Scientist: A tryptophan sits on an exposed strand of our target, bacterial 4a-hydroxytetrahydrobiopterin dehydratase, where a 78-residue minibinder is modelled to dock.

The target sequence is: MDISKLTNSEITEELKNRLQHWKLIENKLQASFKLTSFAESLTLIAQIGTISEKLDHHAEIWNLYDQVTLSVWSHDAGGITERDLEFAQQATSAYQAIAGRGQAYQSQTTTSPPESA

The starting binder is: MKKKVKFSPEYGDDNPLENLEKAVEDFEEELKKDDGDVEVEYFPKSEDKGLYIKVFKDKETNKIGLRILWYKGDKLLN

A model of the two together, with the target as the first chain:
Amino acid sequence: MDISKLTNSEITEELKNRLQHWKLIENKLQASFKLTSFAESLTLIAQIGTISEKLDHHAEIWNLYDQVTLSVWSHDAGGITERDLEFAQQATSAYQAIAGRGQAYQSQTTTSPPESA
Amino acid sequence: MKKKVKFSPEYGDDNPLENLEKAVEDFEEELKKDDGDVEVEYFPKSEDKGLYIKVFKDKETNKIGLRILWYKGDKLLN
């Protein structure tokens, strides 16, 4: 039994500090990730499948071409738990690895300076 | 008009989304044959857990999209 519903304050602090792509919408965590192609979207979706099975916590997935939207929540707790935050963190890391790989691949040419985004 | 296509078990049992590119290629061909959406149900042979995949063409942008839901028996997983 590892499920305890988090307060909105606890959730908001985590989203602000570590999970900036994620929002609390209608008692679910949702994030939209923009990729550069449909192929990158499919790569992310495949990794979301692996994460969902590994954590035994399954997100709803919506994709339109180069955009992937994920929605996750803990039904048995009636809200958001640490399991949802862990899912969100791993999903964000997968996205960043895919997006960062595109930038790293261009290392032979001048790349844009790092910016917060 | 919607077209419902049974998902082939050849995509694997443990994480069918790992083979998603092959599934989408097959579904894109079905979309070319028909102007409707394609809906697929996938049943891993080792469990009653399933995967629902809808492949569609967005009417405003004309771009391909997916809707993916997990379920066990008749209940959605989350």

How do they meet?

Colleague: The structures and binding outcomes are all computational estimates, and none has been measured. The binder's fourth strand pairs with that target strand, with backbone hydrogen bonds from binder Ile64, Leu66 and Ile68 to target Tyr65, Asn63 and Ile61, respectively. Binder Arg67 lies against the tryptophan, Trp62. Alongside, Leu20 and Val24 on the binder's first helix cover a hydrophobic helical surface formed by target Phe38, Leu42 and Ile45.

Scientist: What does K2I do, in the binder's first strand?

Colleague: It is computed to be neutral. Neither lysine nor isoleucine keeps a steady contact with the target, and the starting design remains the running best.

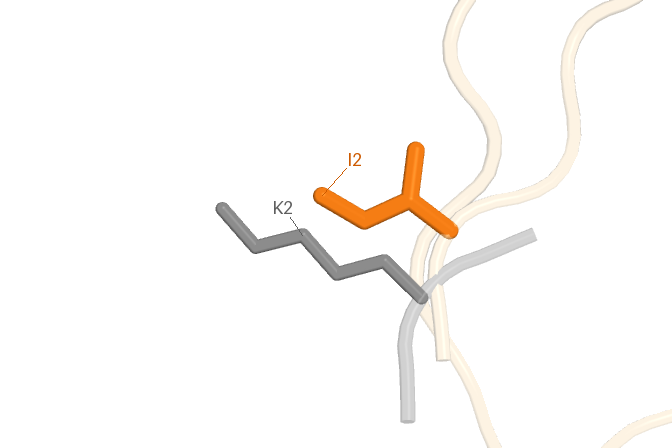
K2I, with no target residue near enough to draw; close-ups show the old side chain in gray, the new in orange and target residues in blue. Dashes in these pictures mark polar contacts in a single prediction; the text counts only contacts that most of the models share.

Scientist: And L17S, in the first helix?

Colleague: That is predicted to destabilize the complex. Leucine grazes target Ile45, Ala46, Gly49 and Ile61, whereas the small, polar serine only brushes Ala46. Binder Asn15 also loses target Gly49 and Thr50, although binder Trp70 gains a hydrogen bond to the backbone of target Ala59. Even light hydrophobic cover seems useful here.

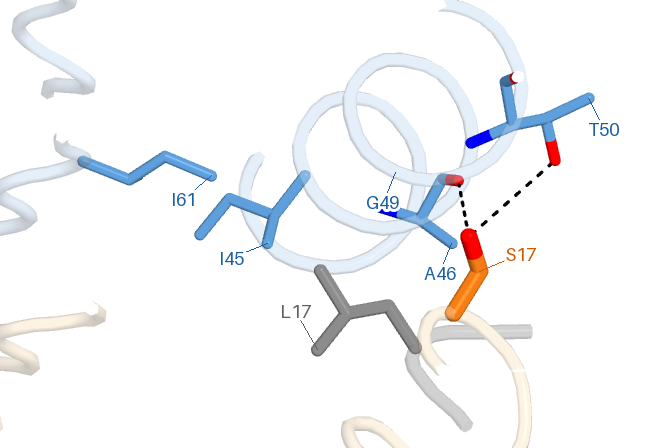
L17S beside target Ile45, Ala46, Gly49, Thr50 and Ile61.

Scientist: What about reversing a charge on the fourth strand with R67E?

Colleague: Predicted stability is about the same, so arginine stays. Glutamate gives up the salt bridge to target Glu60 but still rests on Trp62, which suggests that the salt bridge adds little.

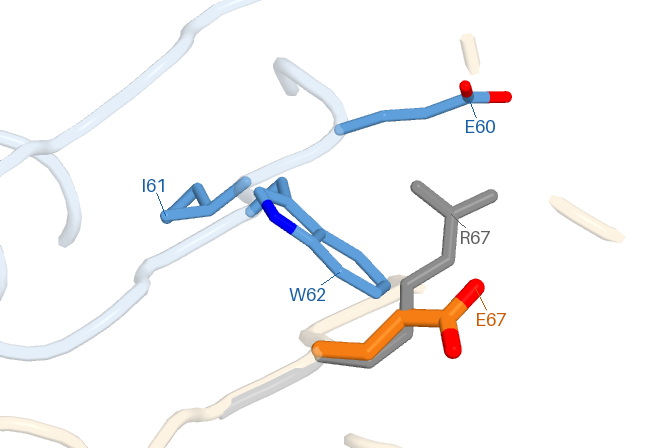
R67E with target Glu60, Ile61 and Trp62.

Scientist: How does P16L fare, early in the first helix?

Colleague: It is predicted to stabilize the complex, and this mutant becomes the running best. Proline has no lasting target contact, while leucine reaches target Ala46. Binder Leu17 now meets target Leu42, and binder Leu66 meets Phe38 and Leu42. The added hydrophobic packing plausibly outweighs the contacts that binder Asn15 loses with target Gly49 and Thr50.

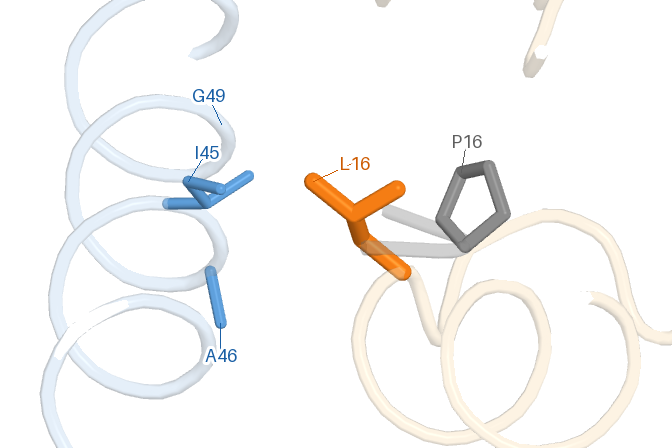
P16L near target Ile45, Ala46 and Gly49.

Scientist: Suppose that new leucine becomes methionine, L16M?

Colleague: The computed result is a tie, and Leu16 is kept. Either nonpolar side chain covers target Ala46. A hydrogen bond appears between binder Trp70 and target Glu53, without evident benefit.

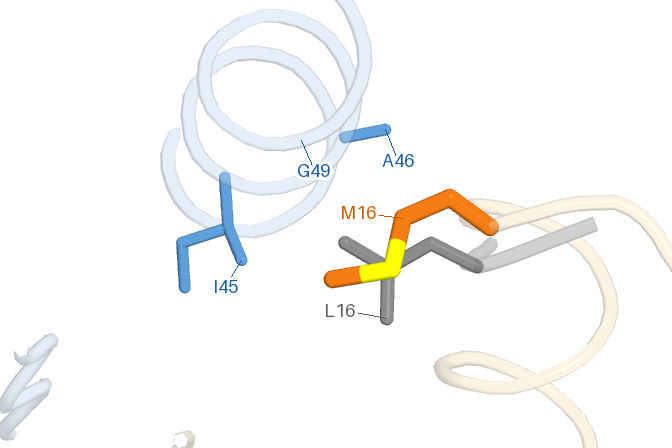
L16M near target Ile45, Ala46 and Gly49.

Scientist: What happens with W70H, on the fourth strand?

Colleague: No appreciable shift is predicted. Tryptophan lies against target Gly49 and His58, and the smaller histidine retains only His58. Binder Leu16 also loses target Ala46, and binder Leu17 and Leu66 lose Leu42. The contacts don't explain why those losses are tolerated.

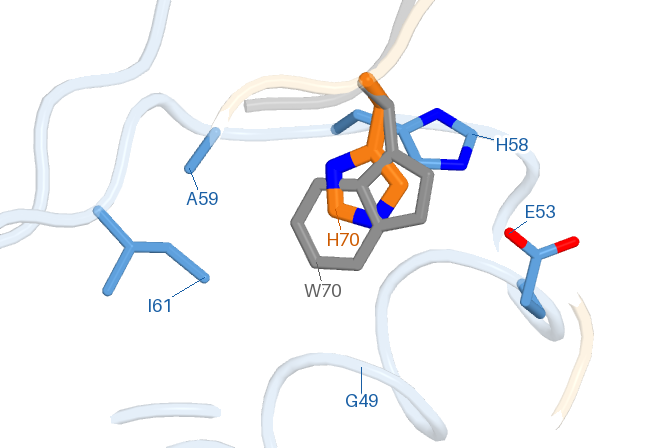
W70H among target Gly49, Glu53, His58, Ala59 and Ile61.

Scientist: And W70Y?

Colleague: This too is computed to be neutral, so Trp70 stays. Tyrosine likewise keeps target His58 and gives up Gly49. Apparently several aromatic rings can serve beside that histidine.

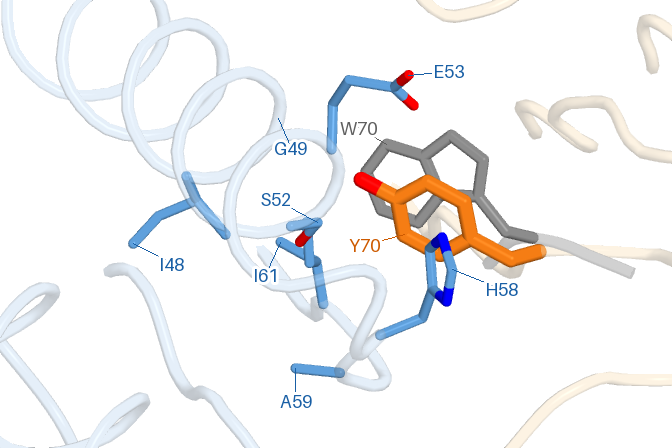
W70Y with nearby target residues, including Gly49, Glu53 and His58.

Scientist: What about I64F/I68M, both on the pairing strand?

Colleague: Together they are computed to be unfavorable. Binder Met68 preserves isoleucine's packing with target Ile45 and Ile61, and both positions keep their backbone hydrogen bonds. But position 64 loses target Phe38, and binder Leu66 loses Leu42. New contacts from binder Val24 to target Leu42 and binder Trp70 to target Glu53 don't compensate. Poor fit at 64 is a possible cause, though the pair doesn't separate the changes.

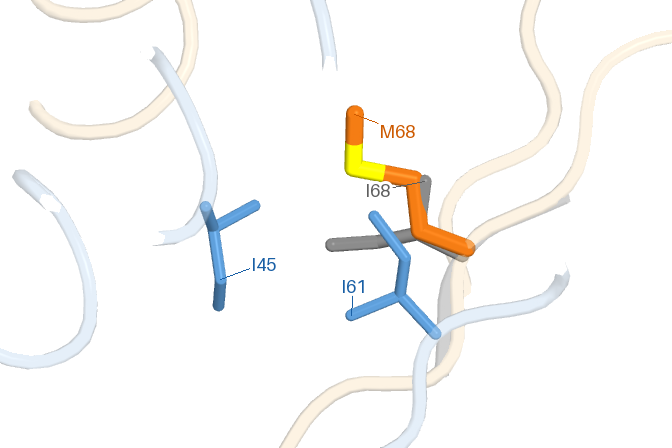
The I68M change beside target Ile45 and Ile61.

Scientist: Between those positions, what does L66Y do?

Colleague: It is predicted to destabilize the complex severely. Like leucine, tyrosine touches target Phe38, Leu42 and Asn63 and keeps the backbone bond to Asn63. However, binder Ile64 comes away from target Phe38, and binder Leu16 from Ala46. The larger, hydroxyl-bearing ring may disturb the packing around it.

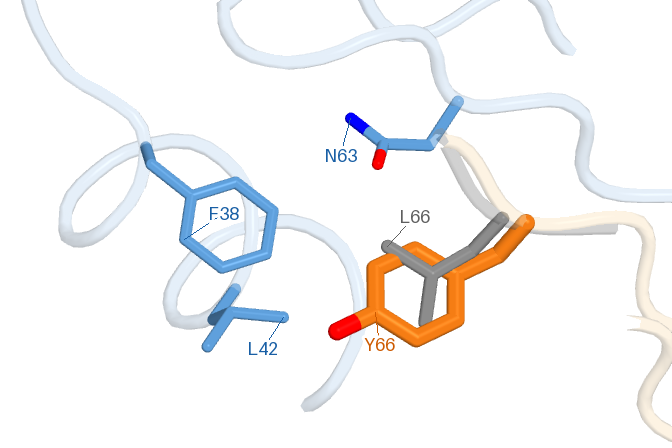
L66Y with target Phe38, Leu42 and Asn63.

Scientist: How about I64Y on its own?

Colleague: That mutant is computed to be highly unfavorable. The backbone bond to target Tyr65 survives, but the side chain no longer rests on Phe38, and binder Leu66 loses target Leu42. Strand pairing alone seems insufficient when the side chain fits poorly.

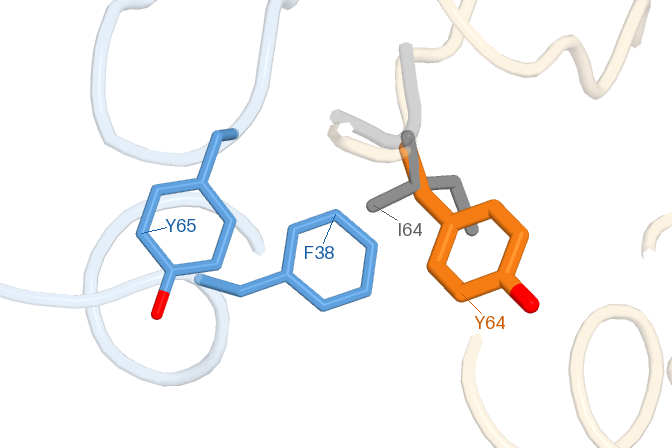
I64Y beside target Phe38 and Tyr65.

Scientist: Back on the first helix, what comes of L20D?

Colleague: A large destabilization is predicted. Leucine sits against target Leu42 and Ile45, and with aspartate the binder cannot be placed reliably, so its contacts are unknown. The likely problem is the cost of stripping water from a carboxylate against a nonpolar surface.

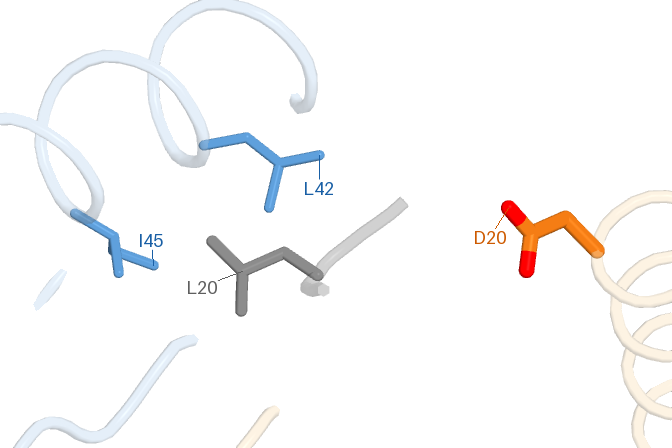
L20D overlaid on the earlier design's pose, with target Leu42 and Ile45.

Scientist: What does I64W give?

Colleague: It is predicted to destabilize the complex strongly. Tryptophan keeps the backbone bond to target Tyr65 but loses Phe38. Binder Leu16, Leu20 and Leu66 also part from target Ala46, Ile45 and Leu42, respectively, while binder Asn78 gains a hydrogen bond to the backbone of target His75. The bulky ring may shift the binder on the target helix.

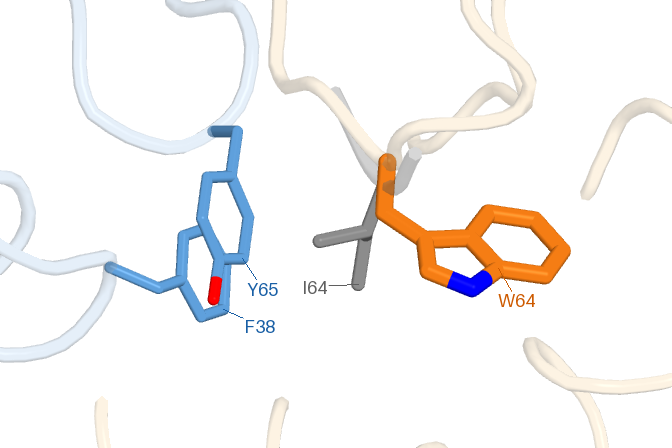
I64W beside target Phe38 and Tyr65.

Scientist: And a small side chain there, I64A?

Colleague: The change is computed to be unfavorable, though less so than tyrosine or tryptophan. Alanine retains both the contact with target Phe38 and the backbone bond to Tyr65, while binder Leu66 loses target Leu42. Isoleucine seems to fill a space that a methyl group underfills and rings fit badly.

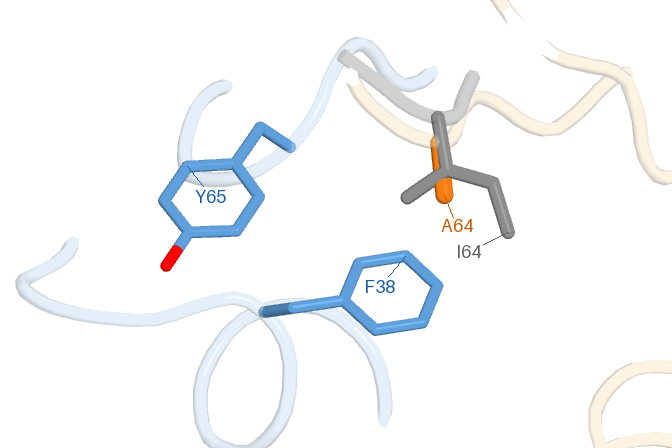
I64A beside target Phe38 and Tyr65.

Scientist: What about F56S/R67M, on the third and fourth strands?

Colleague: The pair leaves predicted stability essentially level and is not carried forward. In the running best, binder Phe56 only skims target Asn63, and serine makes no steady contact. Binder Met67 stays against target Trp62 without the Glu60 salt bridge, which again looks dispensable.

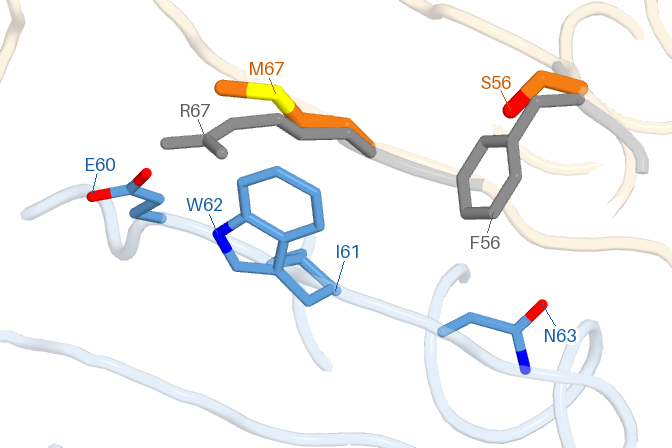
F56S/R67M with target Glu60, Ile61, Trp62 and Asn63.

Scientist: How does L17F/I64D turn out, combining helix and strand changes?

Colleague: It is computed to be very unfavorable. Binder position 17 keeps target Ala46 and trades Leu42 for Ile45 and Gly49. Binder Asp64 retains the backbone bond to target Tyr65 and still touches Phe38. Binder Leu16 loses target Ala46 and binder Leu66 loses Phe38 and Asn63, although binder Val24 gains target Leu42. A charge against Phe38 could be costly, but neither change is tested alone.

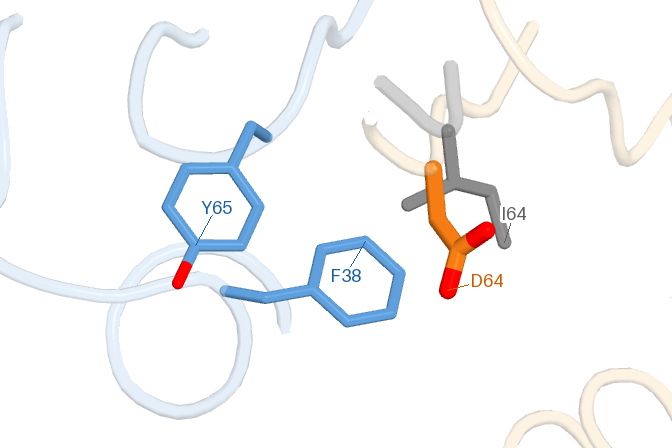
The I64D change beside target Phe38 and Tyr65.

Scientist: What is the effect of L66M?

Colleague: Methionine is predicted to do about as well as leucine, which stays. It keeps the packing with target Phe38, Leu42 and Asn63, along with the backbone bond. A flexible nonpolar chain can probably adapt to this space in a way that tyrosine cannot.

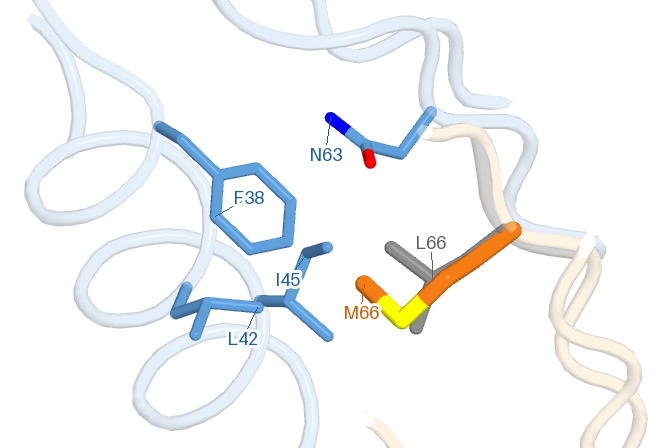
L66M among target Phe38, Leu42, Ile45 and Asn63.

Scientist: And V24D, farther along the first helix?

Colleague: That is predicted to destabilize the complex greatly. Valine rests on target Phe38, whereas the mutant has no dependable docked arrangement. As at position 20, a charge probably suits this hydrophobic face poorly, and aspartate is also a weak helix former.

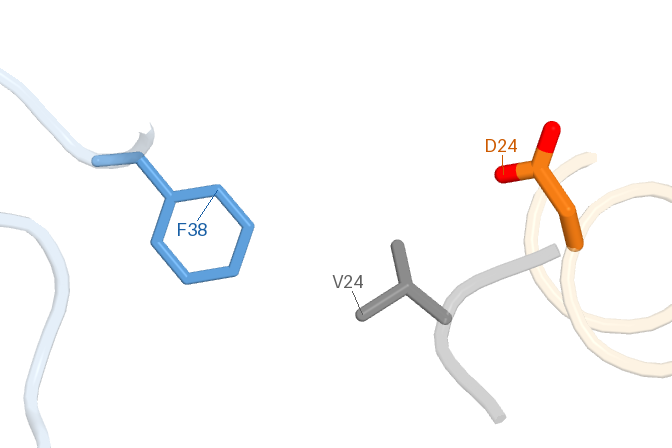
V24D overlaid on the earlier design's pose, with target Phe38.

Scientist: What about P44I/G50T, in the second and third strands?

Colleague: The pair is computed to be favorable and becomes the running best. Neither position has a steady target contact before or after. Binder Trp70 gains a hydrogen bond to target Glu53, but that also appears in the neutral L16M mutant, so contacts don't settle the cause. Isoleucine and threonine generally suit strands better than proline and glycine, and may steady the binder's sheet. Neither change can be credited separately.

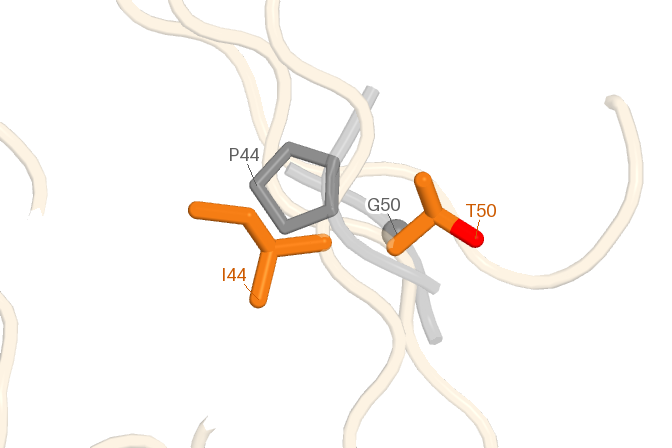
P44I/G50T, with no target residue near enough to draw.

Scientist: Which design comes out best overall?

Colleague: The one carrying P16L/P44I/G50T. It is computed to be far more favorable than the start, with a confidently predicted interface.

Its sequence is: MKKKVKFSPEYGDDNLLENLEKAVEDFEEELKKDDGDVEVEYFIKSEDKTLYIKVFKDKETNKIGLRILWYKGDKLLN

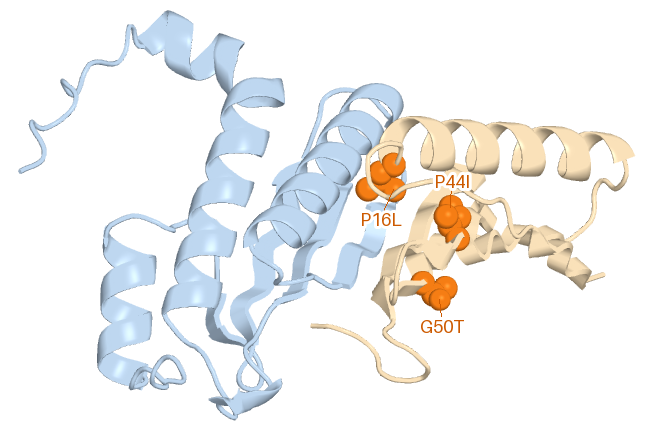
The whole final complex, with the target in pale blue, the binder in pale orange and the side chains changed by P16L/P44I/G50T as orange spheres.

Scientist: So what does this target want from a binder?

Colleague: The predictions favor a paired strand backed by closely fitted hydrophobic side chains. Binder positions 64, 66 and 68 bond to the target's backbone while covering its Phe38, Leu42, Ile45 and Ile61. Isoleucine is the best residue tried at 64, leucine or methionine suits 66, and isoleucine is retained at 68. On the binder helix, the predictions favor leucine or methionine at 16, reaching target Ala46, with leucines at 17 and 20 and valine at 24.

The margins look more tolerant. Binder position 70 accepts tryptophan, tyrosine or histidine against target His58, and position 67 can lie on target Trp62 without a salt bridge. Strand-forming residues away from the interface may also help. The predictions argue against aspartate on the helix's hydrophobic face, serine at 17, alanine or bulky rings at 64, and tyrosine at 66.